Substitutions in a nanobody against a Halomonadaceae coiled coil domain-containing protein

Target sequence: MNKRDDFIERMKANLEAWNAEIDILAAKAREAGDEARVKYHDDIERLKQRRDETRELLEELQQTSEAAWGTLRQGLEESWERLRKAFADASSHFK

Starting nanobody, numbered sequentially like the target rather than by an antibody scheme: EVQLVESGGGVVQPGGSLRLSCVASRITSGPGLRAWYRQTPGNQRDWLATITGSGTPLYADSVKGRFTVSRDNAKNTVYLQMNSLRPEDTALYYCRDAKYNYWGQGTLVTVSS

In silico complex, binder last:
Amino acid sequence: MNKRDDFIERMKANLEAWNAEIDILAAKAREAGDEARVKYHDDIERLKQRRDETRELLEELQQTSEAAWGTLRQGLEESWERLRKAFADASSHFK
Amino acid sequence: EVQLVESGGGVVQPGGSLRLSCVASRITSGPGLRAWYRQTPGNQRDWLATITGSGTPLYADSVKGRFTVSRDNAKNTVYLQMNSLRPEDTALYYCRDAKYNYWGQGTLVTVSS
């Protein structure tokens, strides 16, 4: 198995961990009551959108040739950082 | 079912410009990532540009500065503006939708004098 395939498999596993963390955050909003659920709905949906964009870039990386790999990997890493920051911002509402 | 249709290909002189369109039918959820590829006979498809659902673009080094990807989500359409075209840009250009993992049939671009 080459290093590109190993990287993709690791990133898929990490993205599934993000799915779990987002689900936990959404559950905290529901447990805090209907007002909290309504109030933070847009924040949670934006977080899900950033997760989806990161997943889609990872899938694009799987489709590309070696020549394009470096550029797409950099884009994925930037998207990953935006996802992490969005999660930190959203989770600050519930601490 | 989702279909992607590319258009805007044609014959153009070196240094010329073309704008390609990629229209998606029956999108039932939010906009997903789209990408442009091109292919010459006997070769794999080469990635050119990607635009996320939120509009963030990425470009291959070979086209950076000459090609611009954009989207109009109200029309389910992604565009590729190609400037300063060269004979080596001659290829069949494909659009891909990552959310549904679909490819279009391609639109031919020929750059020759």

All structures and binding effects described here are computed predictions, not measurements.

The first candidate is Gly32→Asn in the nanobody's CDR1, where the glycine only grazes target Glu56. Predicted binding is essentially unchanged. The asparagine comes no more into play than the glycine did, and neighboring Leu33 loses its contact with target Glu60. The starting design remains the parent, meaning the best design so far, from which each candidate is made and against which it is judged.

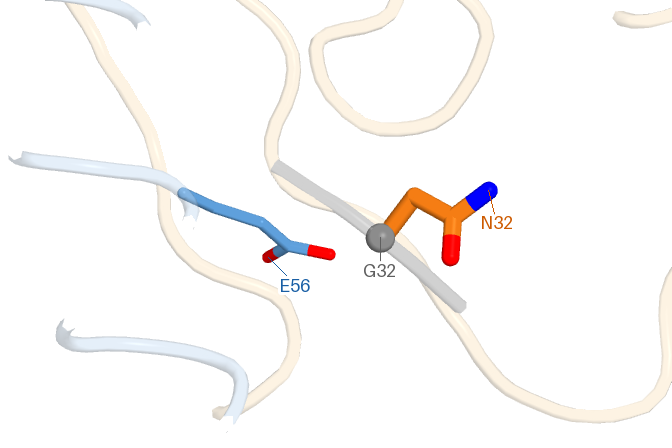
Gly32→Asn beside target Glu56, with the old side chain in gray, the new one in orange and target residues in blue. The close-ups each come from a single predicted structure, whose polar contacts are dashed; some don't hold up in repeat predictions, and the text doesn't count them.

Next is Thr52→Tyr in CDR2, where the threonine rests against target Glu53. This candidate scores below the parent. It has no reliable modelled pose, so its contacts are unknown, but a large aromatic ring may fit poorly where a compact side chain meets the helix.

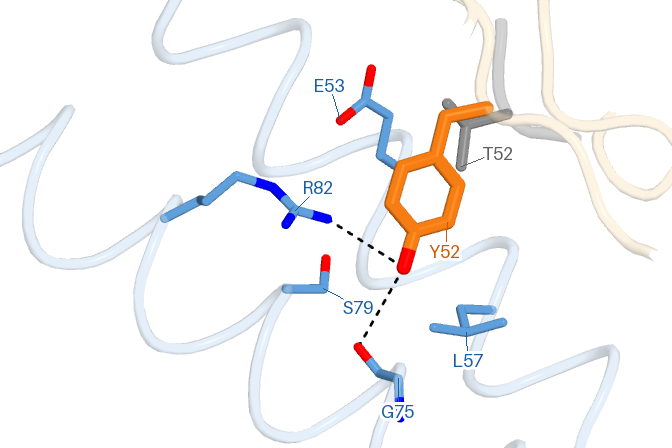
Thr52→Tyr with target Glu53, Leu57, Gly75, Ser79 and Arg82.

Gly32→Lys returns to the glycine at the edge of target Glu56. Predicted binding is weaker, and the binder cannot be placed with confidence. A lysine near a glutamate looks attractive, but proximity does not guarantee a salt bridge. Since asparagine is tolerated here, lysine's length or charge is a likelier problem than the loss of glycine.

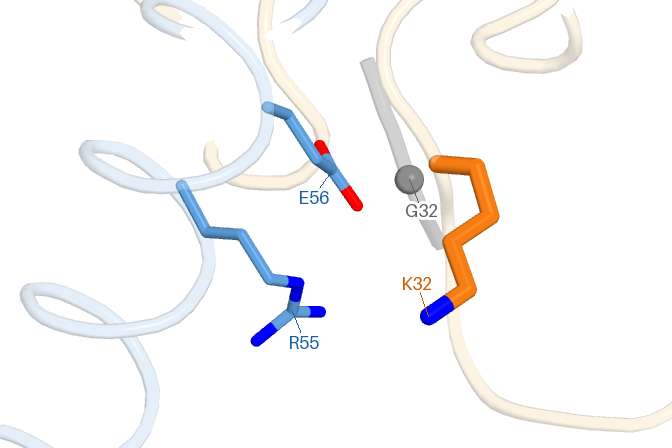
Gly32→Lys with target Arg55 and Glu56.

In CDR3, Lys99→Gly removes a side chain that has only marginal contact with target Glu56. The result is reduced predicted binding, with an uncertain pose. So faint a contact does not explain the loss, though glycine may make the loop too flexible.

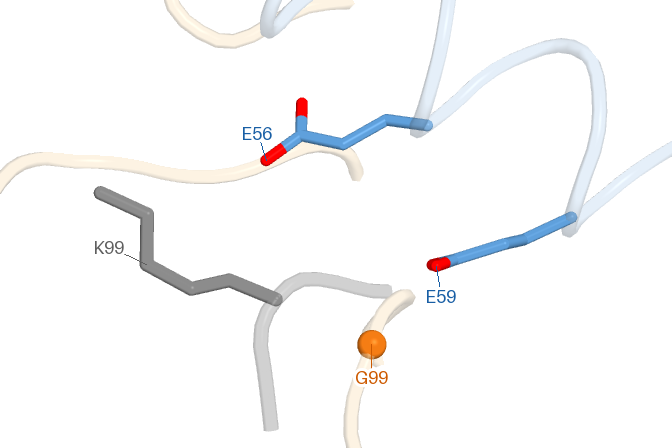
Lys99→Gly with target Glu56 and Glu59.

Tyr59→Phe takes the hydroxyl off a CDR2 residue that just brushes target Thr71. The candidate scores about level with the parent and is not kept. Phenylalanine brushes Thr71 in the same way, while binder Ala98 loses contact with target Glu56. The hydroxyl appears to add little to this interface.

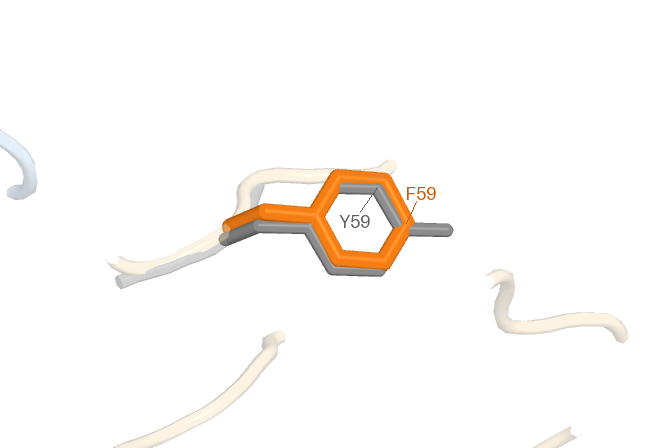
Tyr59→Phe, with no target residue close enough to be drawn.

Ala35→Asn enlarges a CDR1 residue that is in slight contact with target Glu60. Predicted binding is far weaker, and no dependable pose emerges. In the parent, Glu60 is already surrounded by binder Leu33, Tyr37 and Arg96, the last forming a salt bridge with it, so there may be no room for more than a methyl group.

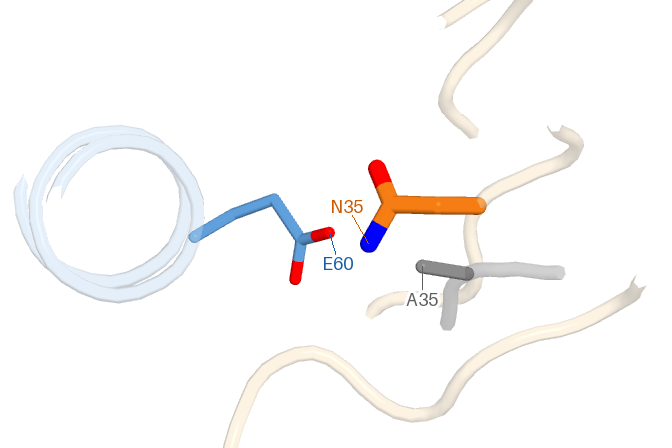
Ala35→Asn beside target Glu60.

Ser54→Arg replaces a CDR2 serine that hydrogen bonds to target Glu53 through both its backbone and its side chain. It scores below the parent, without a trustworthy pose. Arginine could pair with a glutamate in principle, but it may be too long for this close approach, and target Arg50 is near enough that repulsion is possible.

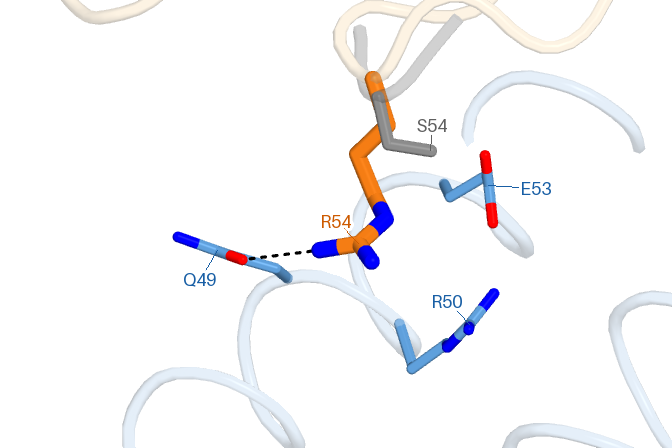
Ser54→Arg with target Gln49, Arg50 and Glu53.

With Leu58→Phe, the position in question is a CDR2 leucine lying against target Gly75. Predicted binding stays about the same. The ring keeps that contact and also reaches target Leu57, but binder Ala98 comes away from target Glu56. The gain and loss may offset each other, and the parent stands.

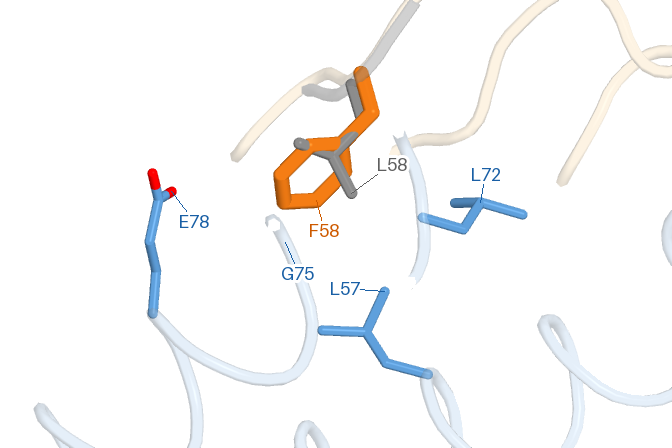
Leu58→Phe with target Leu57, Leu72, Gly75 and Glu78.

The next candidate combines Leu58→Ile, at the contact with target Gly75, and Lys99→His, on the fringe of target Glu56. Together they leave predicted binding unchanged, and neither is carried forward here. Ile58 sits loosely near target Leu57, Thr71, Leu72 and Gly75, while His99 skims target Arg55, Glu56 and Glu59. Neither makes a firm contact, which fits the flat result.

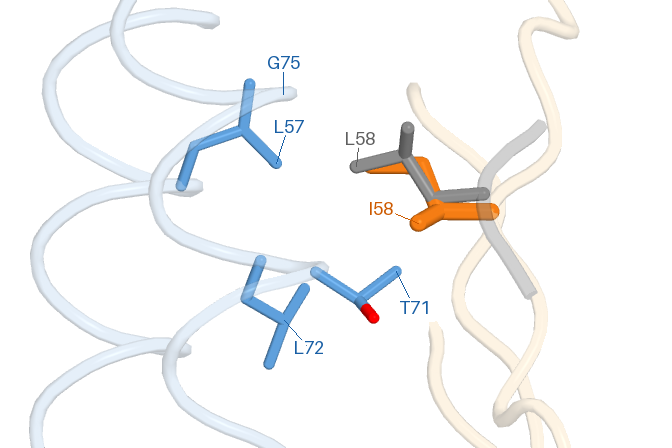
Leu58→Ile with target Leu57, Thr71, Leu72 and Gly75.

Ala35→Lys puts a positive charge at the alanine that grazes target Glu60. This scores far below the parent and gives no reliable pose. Both a neutral amide and a complementary charge have now cost a great deal here, which suggests that the limit is space.

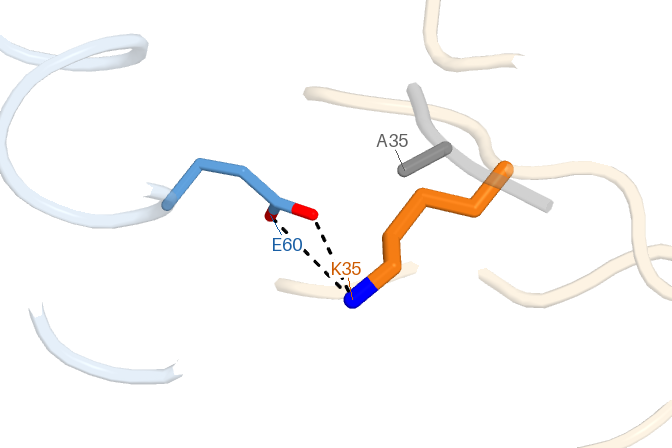
Ala35→Lys beside target Glu60.

Ser54→Ala is then paired with Leu58→Ile, changing the serine that hydrogen bonds to target Glu53 and the leucine that meets target Gly75. Predicted binding is improved, and this becomes the parent. Ala54 contacts target Gln49, and Ile58 settles against target Leu57, Leu72 and Gly75. The serine's hydrogen bonds are gone, but binder Thr52 and Thr56 now bond to Glu53, and the backbone of binder Gly53 bonds to target Glu56. Meanwhile, binder Leu33 loses its backbone bond to Glu56, Ala98 leaves that same glutamate, and Arg96 stops resting against target Gln63. CDR2 seems to have found a better seat, although neither substitution is tested alone, so the credit belongs to the pair.

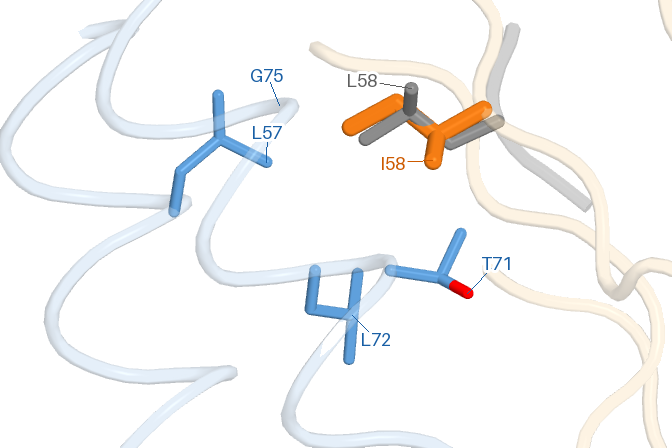
Leu58→Ile among target Leu57, Thr71, Leu72 and Gly75.

On this new parent, Gly53→Ser adds a side chain to the CDR2 residue whose backbone hydrogen bonds to target Glu56. The candidate scores above the parent and replaces it. Ser53 keeps the backbone bond and adds another through its hydroxyl. A small hydrogen bond donor probably suits this spot because the backbone already holds it next to the carboxylate.

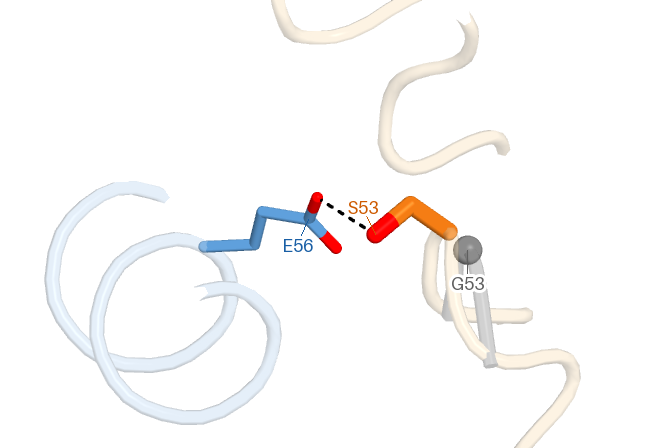
Gly53→Ser beside target Glu56.

Leu33→Ile moves the branch point of a CDR1 side chain that lies across target Glu56, Leu57 and Glu60. Predicted binding is much reduced. The binder shifts on the target, leaving Ile33 against Glu60 and Leu76. Binder Trp47 loses target Ala68, and binder Thr52 loses both its packing and its hydrogen bond with target Glu53. The two isomers are similarly hydrophobic, so leucine's shape is probably what keeps the binder in register.

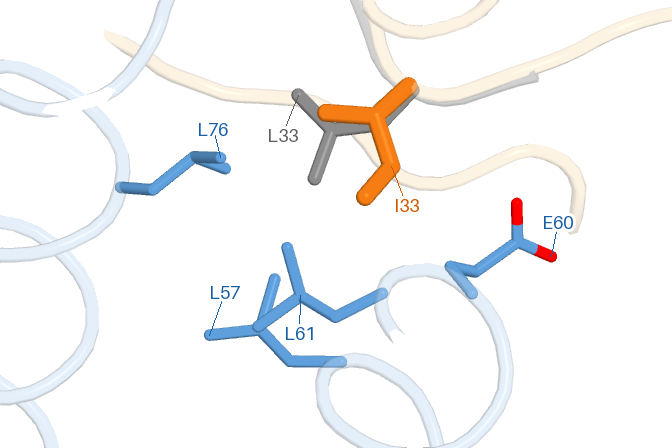
Leu33→Ile with target Leu57, Glu60, Leu61 and Leu76, the old binder laid onto the new pose.

Thr52→Ser trims a methyl group from a residue that now hydrogen bonds to target Glu53 and nestles against both Glu53 and Leu57. It scores far below the parent, and the pose becomes uncertain. Serine still has a hydroxyl, so the methyl likely matters, either by filling space or by orienting that hydroxyl. Given the earlier tyrosine result, this site seems to need a close match in size.

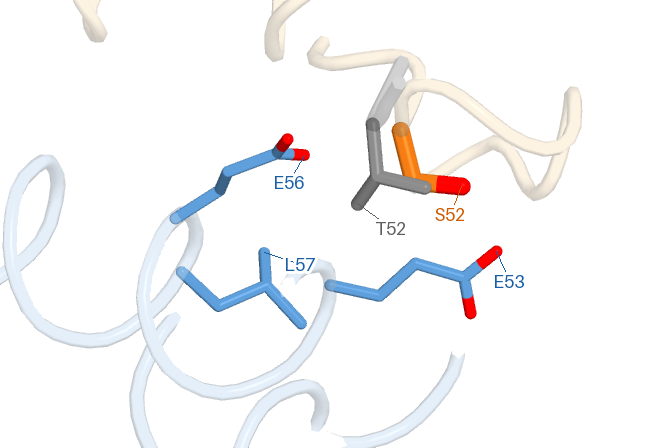
Thr52→Ser with target Glu53, Glu56 and Leu57.

Lys99→His is now tried alone, in a parent whose lysine has no consistent contact with the target. Predicted binding is stronger, and the histidine is carried forward. His99 hydrogen bonds to target Glu59, the backbone of binder Ala98 bonds to target Gln63, and binder Thr50 both touches and hydrogen bonds to target Glu60. Binder Arg96 gives up its salt bridge with Glu60. The shorter, stiffer histidine may anchor CDR3 better than lysine does. It made only glancing contacts in the earlier pair with Leu58→Ile, so its benefit may depend on the reseated CDR2.

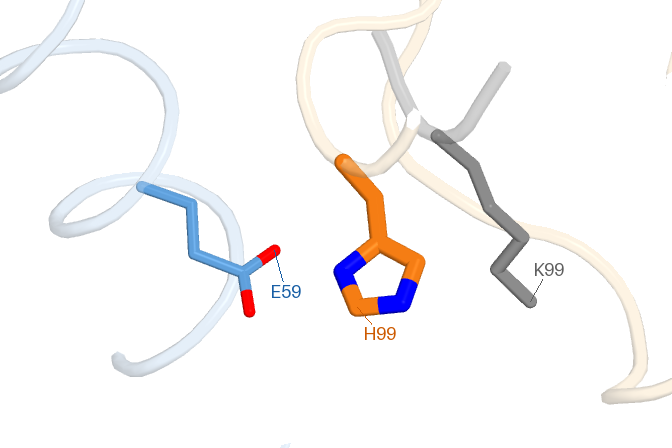
Lys99→His beside target Glu59.

Thr52→Ser and Ile58→Met come together next. The threonine is bonded to target Glu53 and packed against Glu53 and Leu57, while the isoleucine contacts target Leu57 and Leu72. The pair scores far below the parent, with no dependable pose. Ser52 alone was very costly in the previous parent and could account for this, so little can be concluded about methionine.

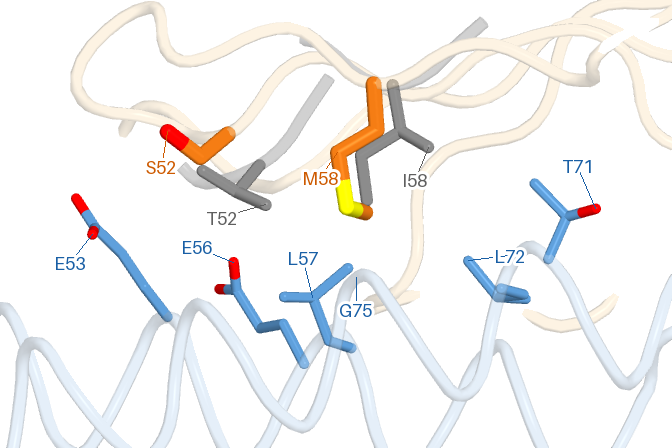
Ile58→Met and Thr52→Ser with target Glu53, Glu56, Leu57, Thr71, Leu72 and Gly75.

Ile58→Phe puts a ring in place of the isoleucine that meets target Leu57 and Leu72. Predicted binding is reduced. Phe58 keeps both contacts and adds target Gly75, but binder Thr50 trades its hydrogen bond and packing with target Glu60 for contact with Leu72, and binder Arg96 regains its salt bridge to Glu60. Phenylalanine was a neutral replacement for leucine in the starting design. Here its bulk may disturb the arrangement around Thr50, a contact that the starting design lacked.

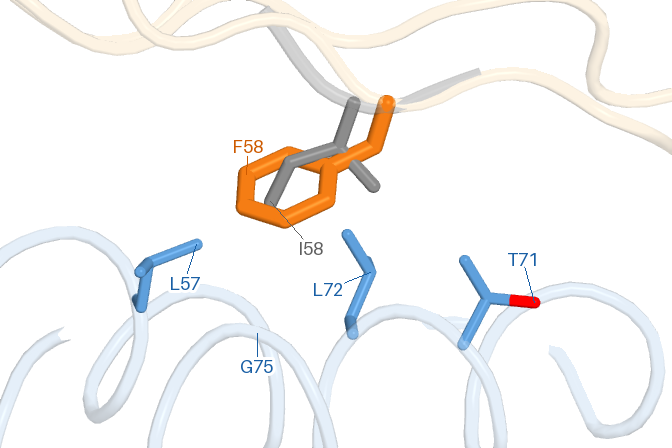
Ile58→Phe with target Leu57, Thr71, Leu72 and Gly75.

Thr52→Leu is combined with Ala98→Gly, changing the threonine at target Glu53 and Leu57 along with the CDR3 alanine whose backbone bonds to target Gln63. Predicted binding is far weaker, and the binder has no well-defined placement. Leucine cannot make threonine's side-chain hydrogen bond, and glycine may loosen CDR3. The other results at position 52 make leucine a suspect, but the two effects cannot be separated.

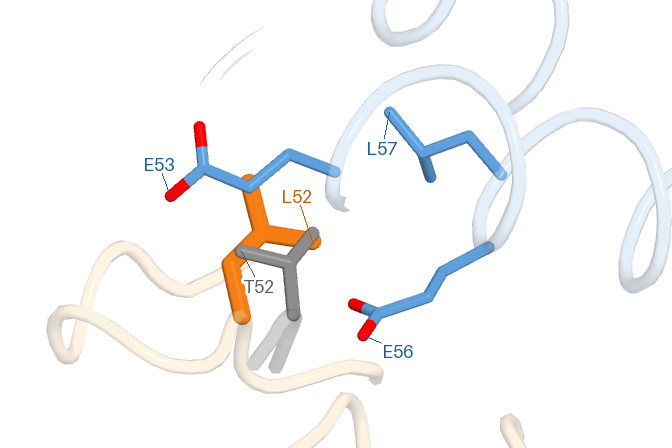
Thr52→Leu with target Glu53, Glu56 and Leu57.

The best design overall is the parent carrying Gly53→Ser, Ser54→Ala, Leu58→Ile and Lys99→His. It scores far above the starting nanobody and has a confidently predicted interface.

Final sequence: EVQLVESGGGVVQPGGSLRLSCVASRITSGPGLRAWYRQTPGNQRDWLATITSAGTPIYADSVKGRFTVSRDNAKNTVYLQMNSLRPEDTALYYCRDAHYNYWGQGTLVTVSS

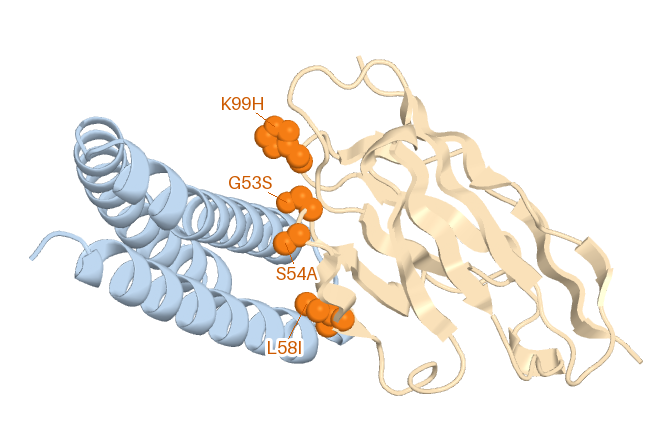
The final complex, with the target in pale blue, the binder in pale orange and the side chains that differ from the start as orange spheres.

The predictions favor a binder that meets this target's acidic helical face with compact hydrogen bond donors. Binder Thr52 and Thr56 serve target Glu53, Ser53 serves Glu56, His99 serves Glu59, and Thr50 serves Glu60. Binder Arg96 and the backbone of Ala98 hold target Gln63. Alanine suits binder position 54, next to target Glu53, at least in the company of Ile58.

The nonpolar contacts appear to depend on shape. The favored arrangement has binder Leu33 across target Glu56, Leu57 and Glu60, Ile58 against target Leu57 and Leu72, and framework Trp47 over target Ala68, Thr71 and Leu72. Leu33 and Thr52 deserve particular care, since even the conservative changes to isoleucine and serine, respectively, sharply reduce predicted binding.

The predictions argue against enlarging binder Ala35, putting glycine at position 99, or placing an aromatic ring at 52 or, in the refined interface, at 58. They also discourage adding positive charge simply because the target is acidic: lysine at 32 or 35 and arginine at 54 all weaken predicted binding, whereas the substitutions carried forward add no long, charged side chain.